# Tuning a minibinder against a Fur family transcriptional regulator

The target, a Fur family transcriptional regulator: MNTQKYIEDLLKSHSLKKTSARIEMLKIFLNYDYALSAKEIISHMKVSHDRVTIYRTLGSFEEHGILHKASEDSHGIRYAMCSHECPEKVHSDEHVHLICENCSQTYCLEDIKIPKIKVLEKFLAQKINYTINGVCNACLSSLKTTNG

The starting binder: NEEIIEIAYQEFRRHFSREEIRRLFYQFMRIMGGEVVSRAELLRNFMRYVAELVEDKLEQEEAAHNQ

Modelled complex:
């Protein structure tokens, strides 16, 4: 797959100009299978991109539905790319997320569907968060190797 | 934080109410994620954040108008 072409088409579909910061940021997200914070994005980008540009780009991508908030802690929001099913993925709260207690990374488990929960008629559910705290596959593999 | 919000409001009041600037400030802080910066640097960065948001809104309005 031509990653550059995919990114340019994605930006065009949202009427976003193809700036170097936007393209580089999306390349970084495509290289990782876990959610990334602004600090992590800054550490992976070239020095020429200042952090204000990074902060604004993250906010813009979330507003456009290109990224969603996967988790938030004392280090800020961790973002992940939305799946290619745009209309069905506009609500990030409908994805299951795993927070690894060993490495602190957040993973989107897009293949796991949140069960349909009947809410009492007196209540309106506006946001549903389904979070699993556990150990990610990468950490499990590492522990298995060291214990030999 | 109120001093930074007021300074930004005075600069951008043509585009945003004081409450909108306050909302943007706390949103900016959540994105920044507790990075330790001087108060002067925080003001400078937030002022730039708001300025760039204004530019993005104008760009989107132009795109929508041109269809």
């Amino acid at each position: 797959m031509n990653t550059q072409k995919y990114i340019e088409d994605l930006l065009k579909s949202h009427s976003l100009k193809k700036t170097s910061a936007r393209i580089e940021m999306l390349k970084i997200f495509l290289n990782y299978d876990y959610a990334l914070s602004a600090k992590e994005i800054i550490s992976h980008m070239k020095v020429s991109h200042d952090r204000v540009t990074i902060y604004r780009t993250l906010g813009s991508f979330e507003e456009h539905g290109i990224l969603h908030k996967a988790s938030e802690d004392s280090h800020g929001i961790r973002y992940a790319m939305c799946s290619h099913e745009c209309p069905e993925k506009v609500h990030s709260d409908e994805h299951v997320h795993l927070i690894c207690e060993n490495c602190s990374q957040t993973y989107c488990l897009e293949d796991i569907k949140i069960p349909k929960i009947k809410v009492l008629e007196k209540f309106l559910a506006q946001k549903i968060n389904y979070t699993i705290n556990g150990v990610c596959n990468a950490c499990l593999s590492s522990l298995k190797t060291t214990n030999g | 934080n109120e001093e930074i919000i007021e300074i930004a409001y005075q600069e951008f009041r043509r585009h945003f109410s004081r409450e909108e600037i306050r909302r943007l400030f706390y949103q900016f802080m959540r994105i920044m994620g507790g990075e330790v910066v001087s108060r002067a640097e925080l003001l400078r960065n937030f002022m730039r954040y708001v300025a760039e948001l204004v530019e993005d809104k104008l760009e989107q309005e132009e795109a929508a108008h041109n269809q």

All structures and binding changes here are computed predictions, unconfirmed by measurement.

## Design 1

Q: In the starting binder, loop residue G33 grazes target H75 and G76. On helix 3, R48 salt-bridges target D50 and touches target V52, while E59 rests against target K17. Is predicted binding lower or higher after mutations G33N, R48K and E59L?

A: Much lower. No reliable bound arrangement emerges, so contacts cannot show which mutation is responsible. The starting binder remains the working design.

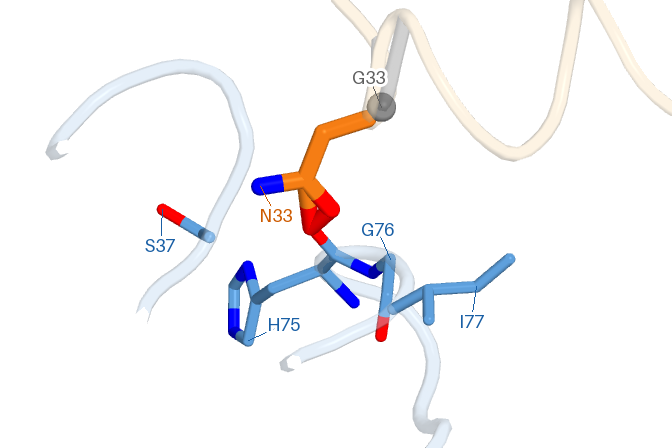
G33N near target H75, G76 and I77, with the old side chain gray, the new one orange and target residues blue. Dashes in these pictures mark polar contacts in a single prediction; some don't hold up in repeat predictions, and the text doesn't count them.

## Design 2

Q: Binder R48 pairs with target D50, and E52, one turn along helix 3, salt-bridges target R56. Would R48H and E52L likely compromise the hold on the target?

A: Unlikely; the hold is predicted to tighten. Both salt bridges go, but H48 still touches target V52, and L52 lies against target V52 and R56. Nonpolar packing may suit this patch better than charge pairing, though neither mutation is tested alone. This becomes the working design.

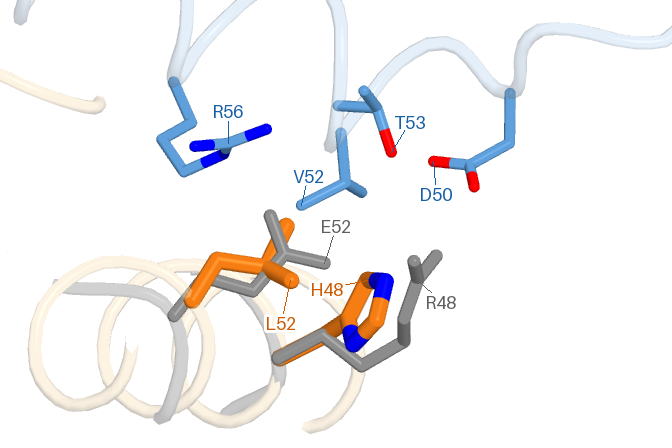
R48H and E52L beside target D50, V52 and R56.

## Design 3

Q: Binder F28, on helix 2, leans on target Y55. On helix 3, R39 has no lasting target contact, and D56 salt-bridges target R22 and R56. Could F28M, R39P and D56E weaken the interaction?

A: Unlikely; they are predicted to strengthen it greatly. M28 only brushes target Y55, and P39 stays off the interface. E56 keeps the bridge to target R56 and hydrogen-bonds to target S60, despite the like charge of target E63 nearby.

Elsewhere, binder Q27 gains a hydrogen bond to target E63, R30 a backbone hydrogen bond with target I77, and Y49 contact with target V52. The binder may be settling into a better fit, with no single mutation clearly responsible. All three join the working design.

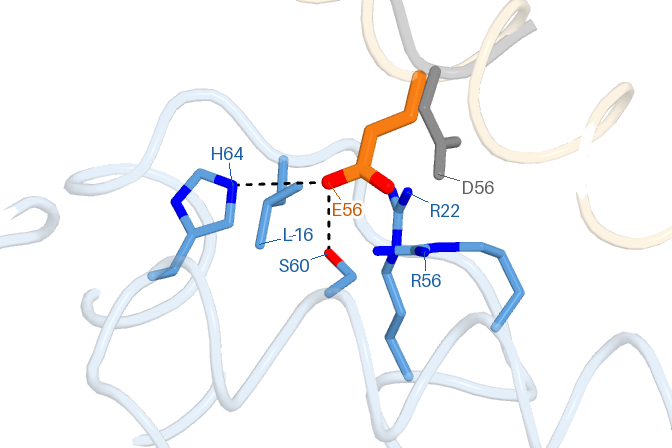
D56E among target R22, R56, S60 and H64.

## Design 4

Q: On binder helix 2, R30 salt-bridges target E72 and lies along target I77, while I31 nestles against target Y55 and L58. Binder E56 engages target R56 and S60. Should I expect R30V, I31M and E56N to leave binding intact, or change it?

A: Expect a large change for the worse, with no dependable complex. Removing the charges behind two salt bridges is a plausible cause. The working design stays.

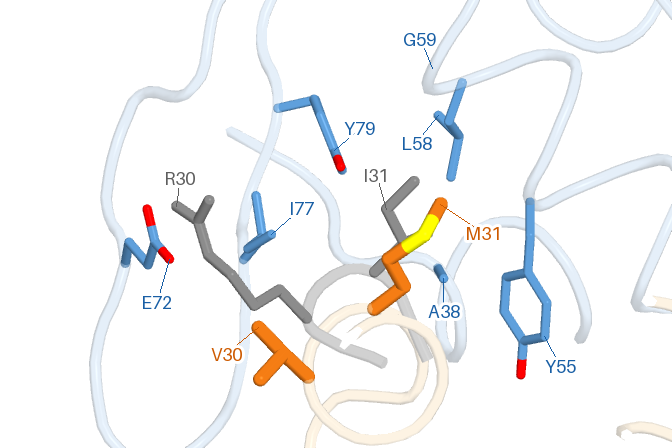
R30V and I31M with target Y55, L58, E72 and I77.

## Design 5

Q: Binder M32 touches target Y55, loop residue E35 salt-bridges target R51 and hydrogen-bonds to that same tyrosine, and L52 covers target V52 and R56. With M32Y, E35I and L52Y, would the binder hold on more firmly?

A: No, far less firmly in the prediction, and its placement is uncertain. Isoleucine cannot make E35's polar bonds, and the tyrosines may crowd the interface. None is kept.

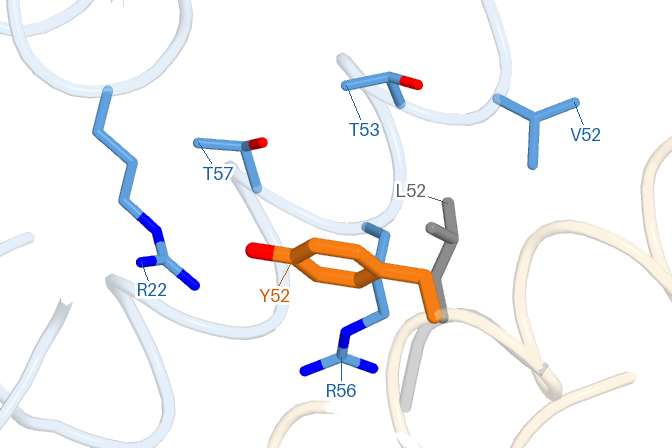
L52Y, overlaid on the earlier pose, near target V52, T53 and R56.

## Design 6

Q: Binder Q27 hydrogen-bonds to target E63, E59 bonds to target R22 and the backbone of target K17, and A63 skims target S15. Is predicted binding lower or higher after Q27G, E59S and A63Q?

A: Much lower. None of the new residues keeps a stable contact. Although binder E35 gains packing against target R51, R30 and Y49 lose their hydrogen bonds to target I77 and R56, and I31 leaves target L58. Losing the outer polar contacts may loosen the whole fit. The working design is unchanged.

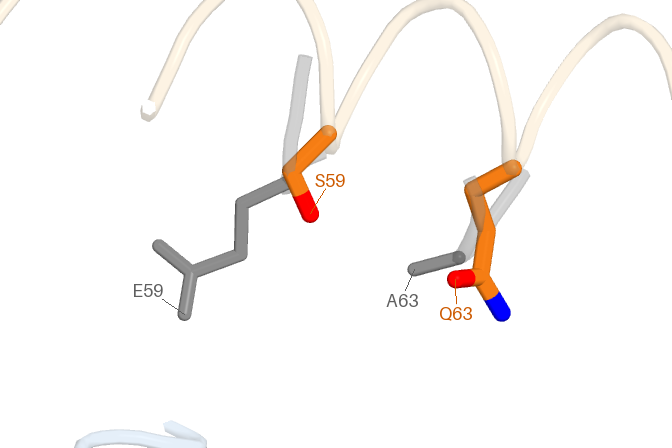
E59S and A63Q, with the old binder overlaid on the new pose and no target residue near enough to draw.

## Design 7

Q: Binder I31 sits against target Y55 and L58, and E56 bonds to target R56 and S60. Would I31F and E56Q likely compromise the hold?

A: Yes, severely, according to the prediction, which yields no trustworthy complex. Phenylalanine may be too bulky, and glutamine keeps glutamate's length without its charge. Either could matter, and both are dropped.

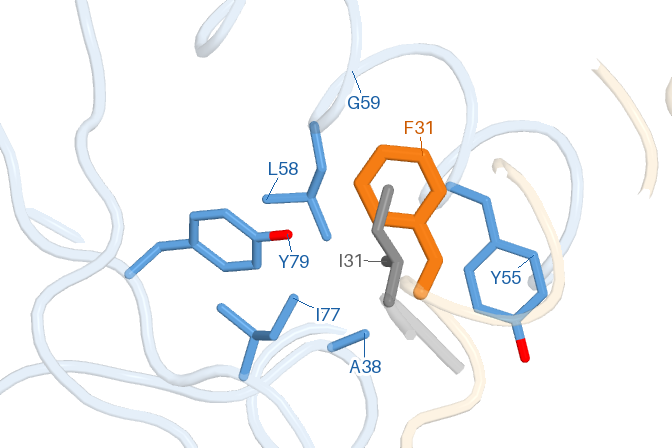
I31F beside target Y55, L58 and Y79.

## Design 8

Q: Binder Q27 bonds to target E63, R30 to target E72 and I77, and L52 contacts target V52 and R56. Could Q27I, R30H and L52V weaken the interaction?

A: Yes, the predicted weakening is large, leaving no clear binding mode. Isoleucine's side chain cannot hydrogen-bond, and the shorter histidine and valine may not reach their partners. The working design stands.

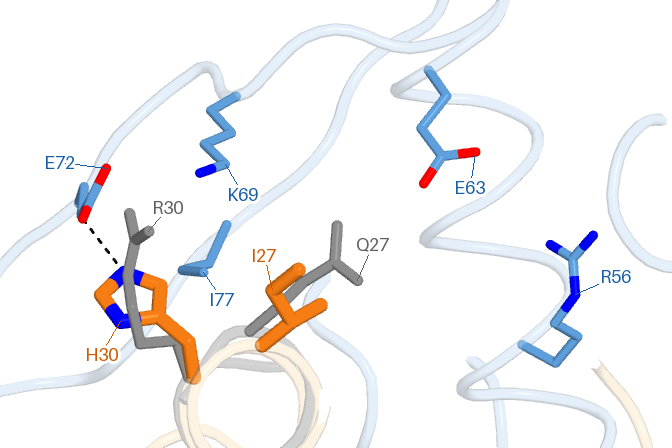
Q27I and R30H near target E63, K69, E72 and I77.

## Design 9

Q: Binder R30 and E35 pair with target E72 and R51 respectively, and L53 rests on target R56. Should I expect R30Y, E35L and L53F to leave binding intact, or change it?

A: Expect it to become much worse. The binder cannot be placed reliably, perhaps because uncharged side chains replace two salt-bridge partners. These mutations are set aside.

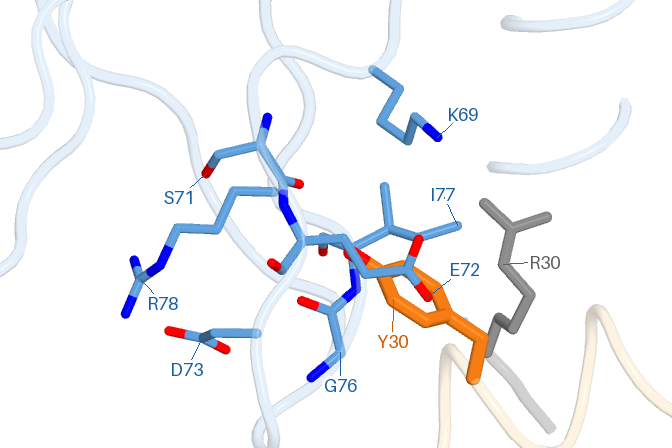
R30Y, overlaid on the earlier pose, near target K69, E72 and I77.

## Design 10

Q: Binder Y49 spans target V52, Y55 and R56, hydrogen-bonding to the arginine, and L52 also touches target V52 and R56. With Y49S and L52S, would the binder hold on more firmly?

A: No, the modelled hold is far weaker, with no convincing complex. Two small serines probably leave this target helix poorly covered. Neither is carried forward.

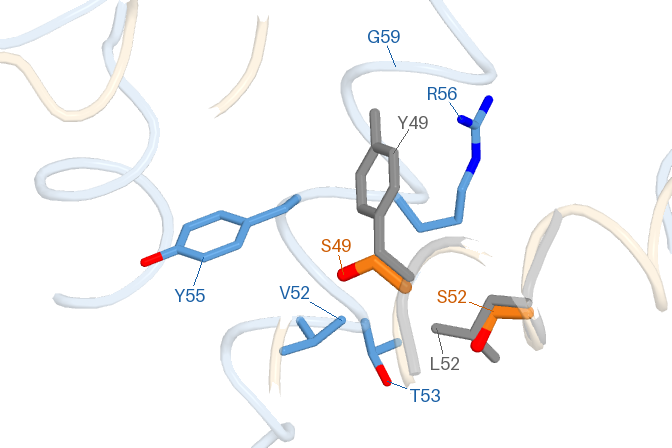
Y49S and L52S, overlaid on the earlier pose, facing target V52, Y55 and R56.

## Design 11

Q: Binder E35 bonds to target R51 and Y55, and L52 meets target V52 and R56. Is predicted binding lower or higher after E35Y and L52Y?

A: Much lower, and no arrangement is dependable. As in design 5, lost charge at binder position 35 accompanies added bulk at 52, so these possible causes cannot be separated. The working design stays.

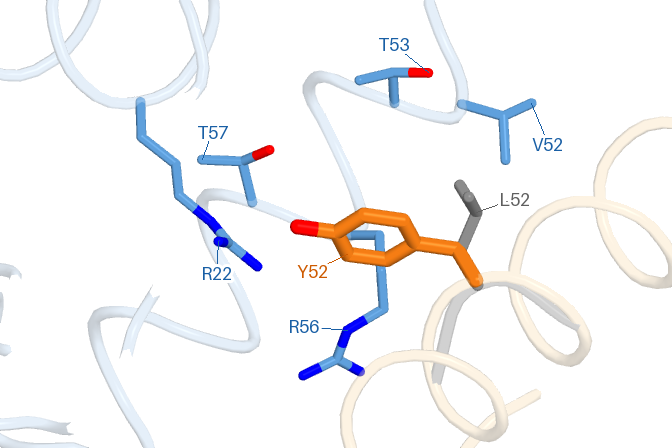
L52Y, overlaid on the earlier pose, beside target R22, V52 and R56.

## Design 12

Q: On binder helix 3, N45 touches target V52, while V54 has no persistent target contact. Would N45D and V54A likely compromise the hold?

A: Unlikely; the predicted hold stays about the same. D45 keeps touching target V52 and adds a salt bridge to target R51, while A54 remains uninvolved. The bridge may add little because binder E35 already pairs with that arginine. Neither mutation is adopted.

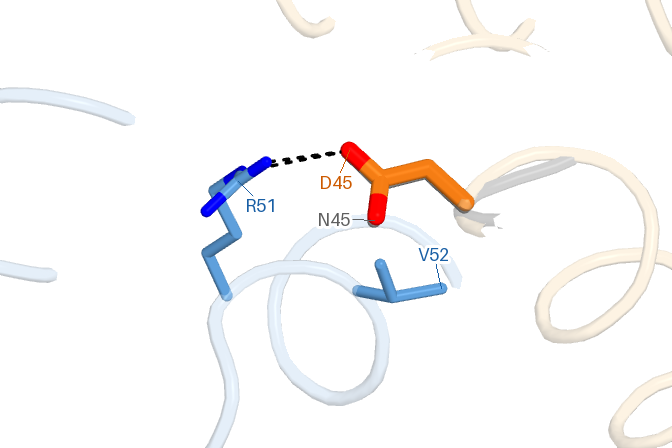
N45D next to target R51 and V52.

## Design 13

Q: Binder G33 lightly contacts target S74, H75 and G76, E35 bonds to target R51 and Y55, and L53 leans on target R56. Could G33H, E35Y and L53Y weaken the interaction?

A: Yes, it is predicted to weaken sharply, without a credible bound structure. The rings may not fit, and E35's charge is gone. All three are discarded.

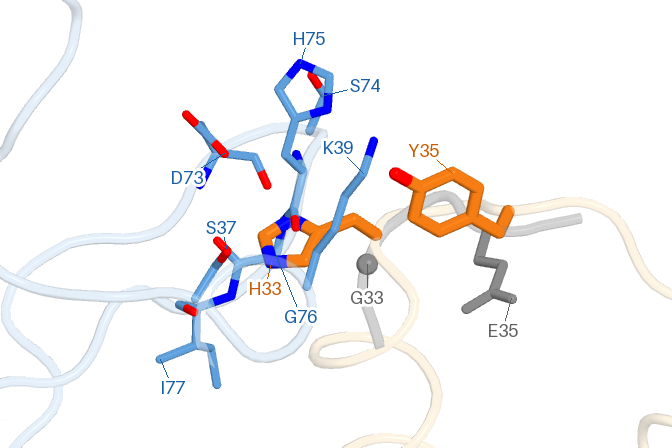
G33H and E35Y, overlaid on the earlier pose, near target S74, H75 and G76.

## Design 14

Q: Binder I31 fits against target Y55 and L58, and loop residue G34 shares a backbone hydrogen bond with target S74. Should I expect I31S and G34A to leave binding intact, or change it?

A: Expect a steep decline, with the binder's position unresolved. Serine offers little nonpolar surface, and alanine may disfavor a loop shape that glycine permits. The working design is retained.

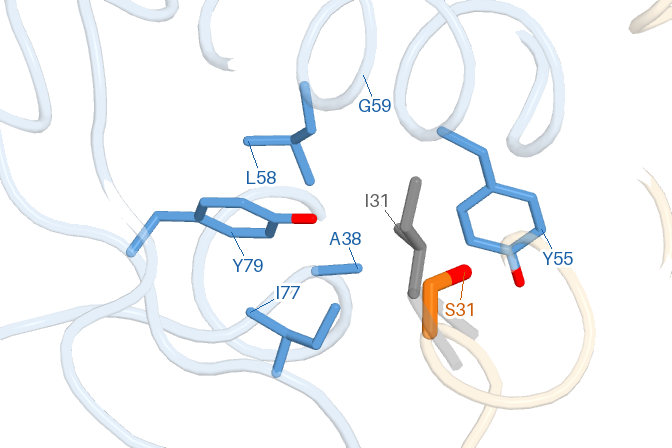
I31S, overlaid on the earlier pose, near target Y55, L58 and I77.

## Design 15

Q: Binder G33 skirts the target's S74 to G76 loop, E35 engages target R51 and Y55, and L52 adjoins target V52 and R56. With G33Q, E35Y and L52W, would the binder hold on more firmly?

A: No, the computed hold is much looser, and no reliable complex forms. Crowding and a lost salt bridge are again plausible reasons. Nothing is carried forward.

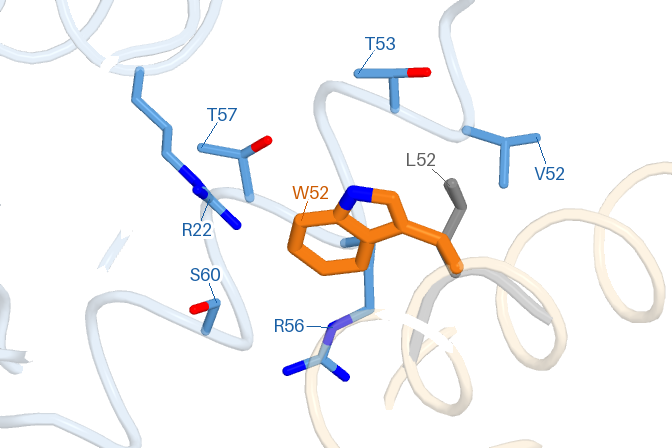
L52W, overlaid on the earlier pose, near target V52, R56 and S60.

## Design 16

Q: In the working design, H48 hydrogen-bonds to target D50 and touches target V52, and Q60 bonds to the backbone of target H14. Is predicted binding lower or higher after H48E and Q60M?

A: Neither; essentially the same. E48 still touches target V52 but sits near the like charge of target D50, while M60 trades the hydrogen bond for packing against target H64. Gains and losses may cancel, or both positions may be tolerant. The working design stays.

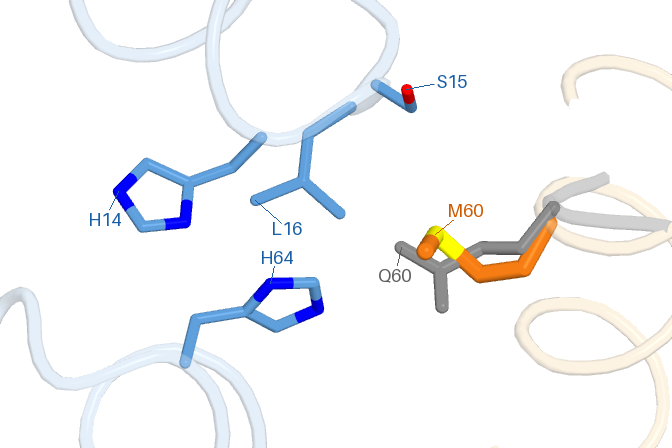
Q60M near target H14, L16 and H64.

## What the target wants

The best overall is design 3, predicted to bind far better than the start. It carries F28M, R39P, R48H, E52L and D56E.

Its sequence: NEEIIEIAYQEFRRHFSREEIRRLFYQMMRIMGGEVVSPAELLRNFMHYVALLVEEKLEQEEAAHNQ

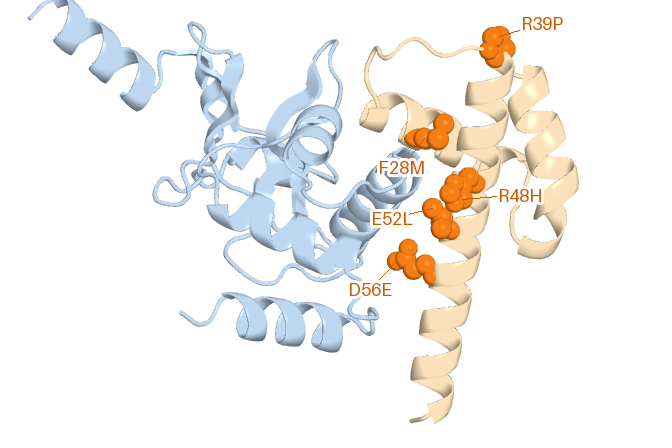
The final complex, with the target pale blue, the binder pale orange and side chains changed from the start as orange spheres.

The predictions favor a largely nonpolar center: binder I31, M32, Y49, L52 and L53 covering the target helix that bears V52, Y55, R56 and L58. Around it they favor matched charges, with binder R30 facing target E72, and binder E35, E56 and E59 facing target R51, R56 and R22 respectively. Binder Q27 adds a hydrogen bond to target E63, and glycines 33 and 34 lie beside the target loop at S74. Binder positions 45, 48, 54 and 60 appear more forgiving.

The predictions disfavor designs that remove those matched charges, enlarge the loop glycines, shrink the central side chains, or put aromatic rings at binder positions 31, 52 or 53. Because every design changes several residues together, each single-position preference remains an inference.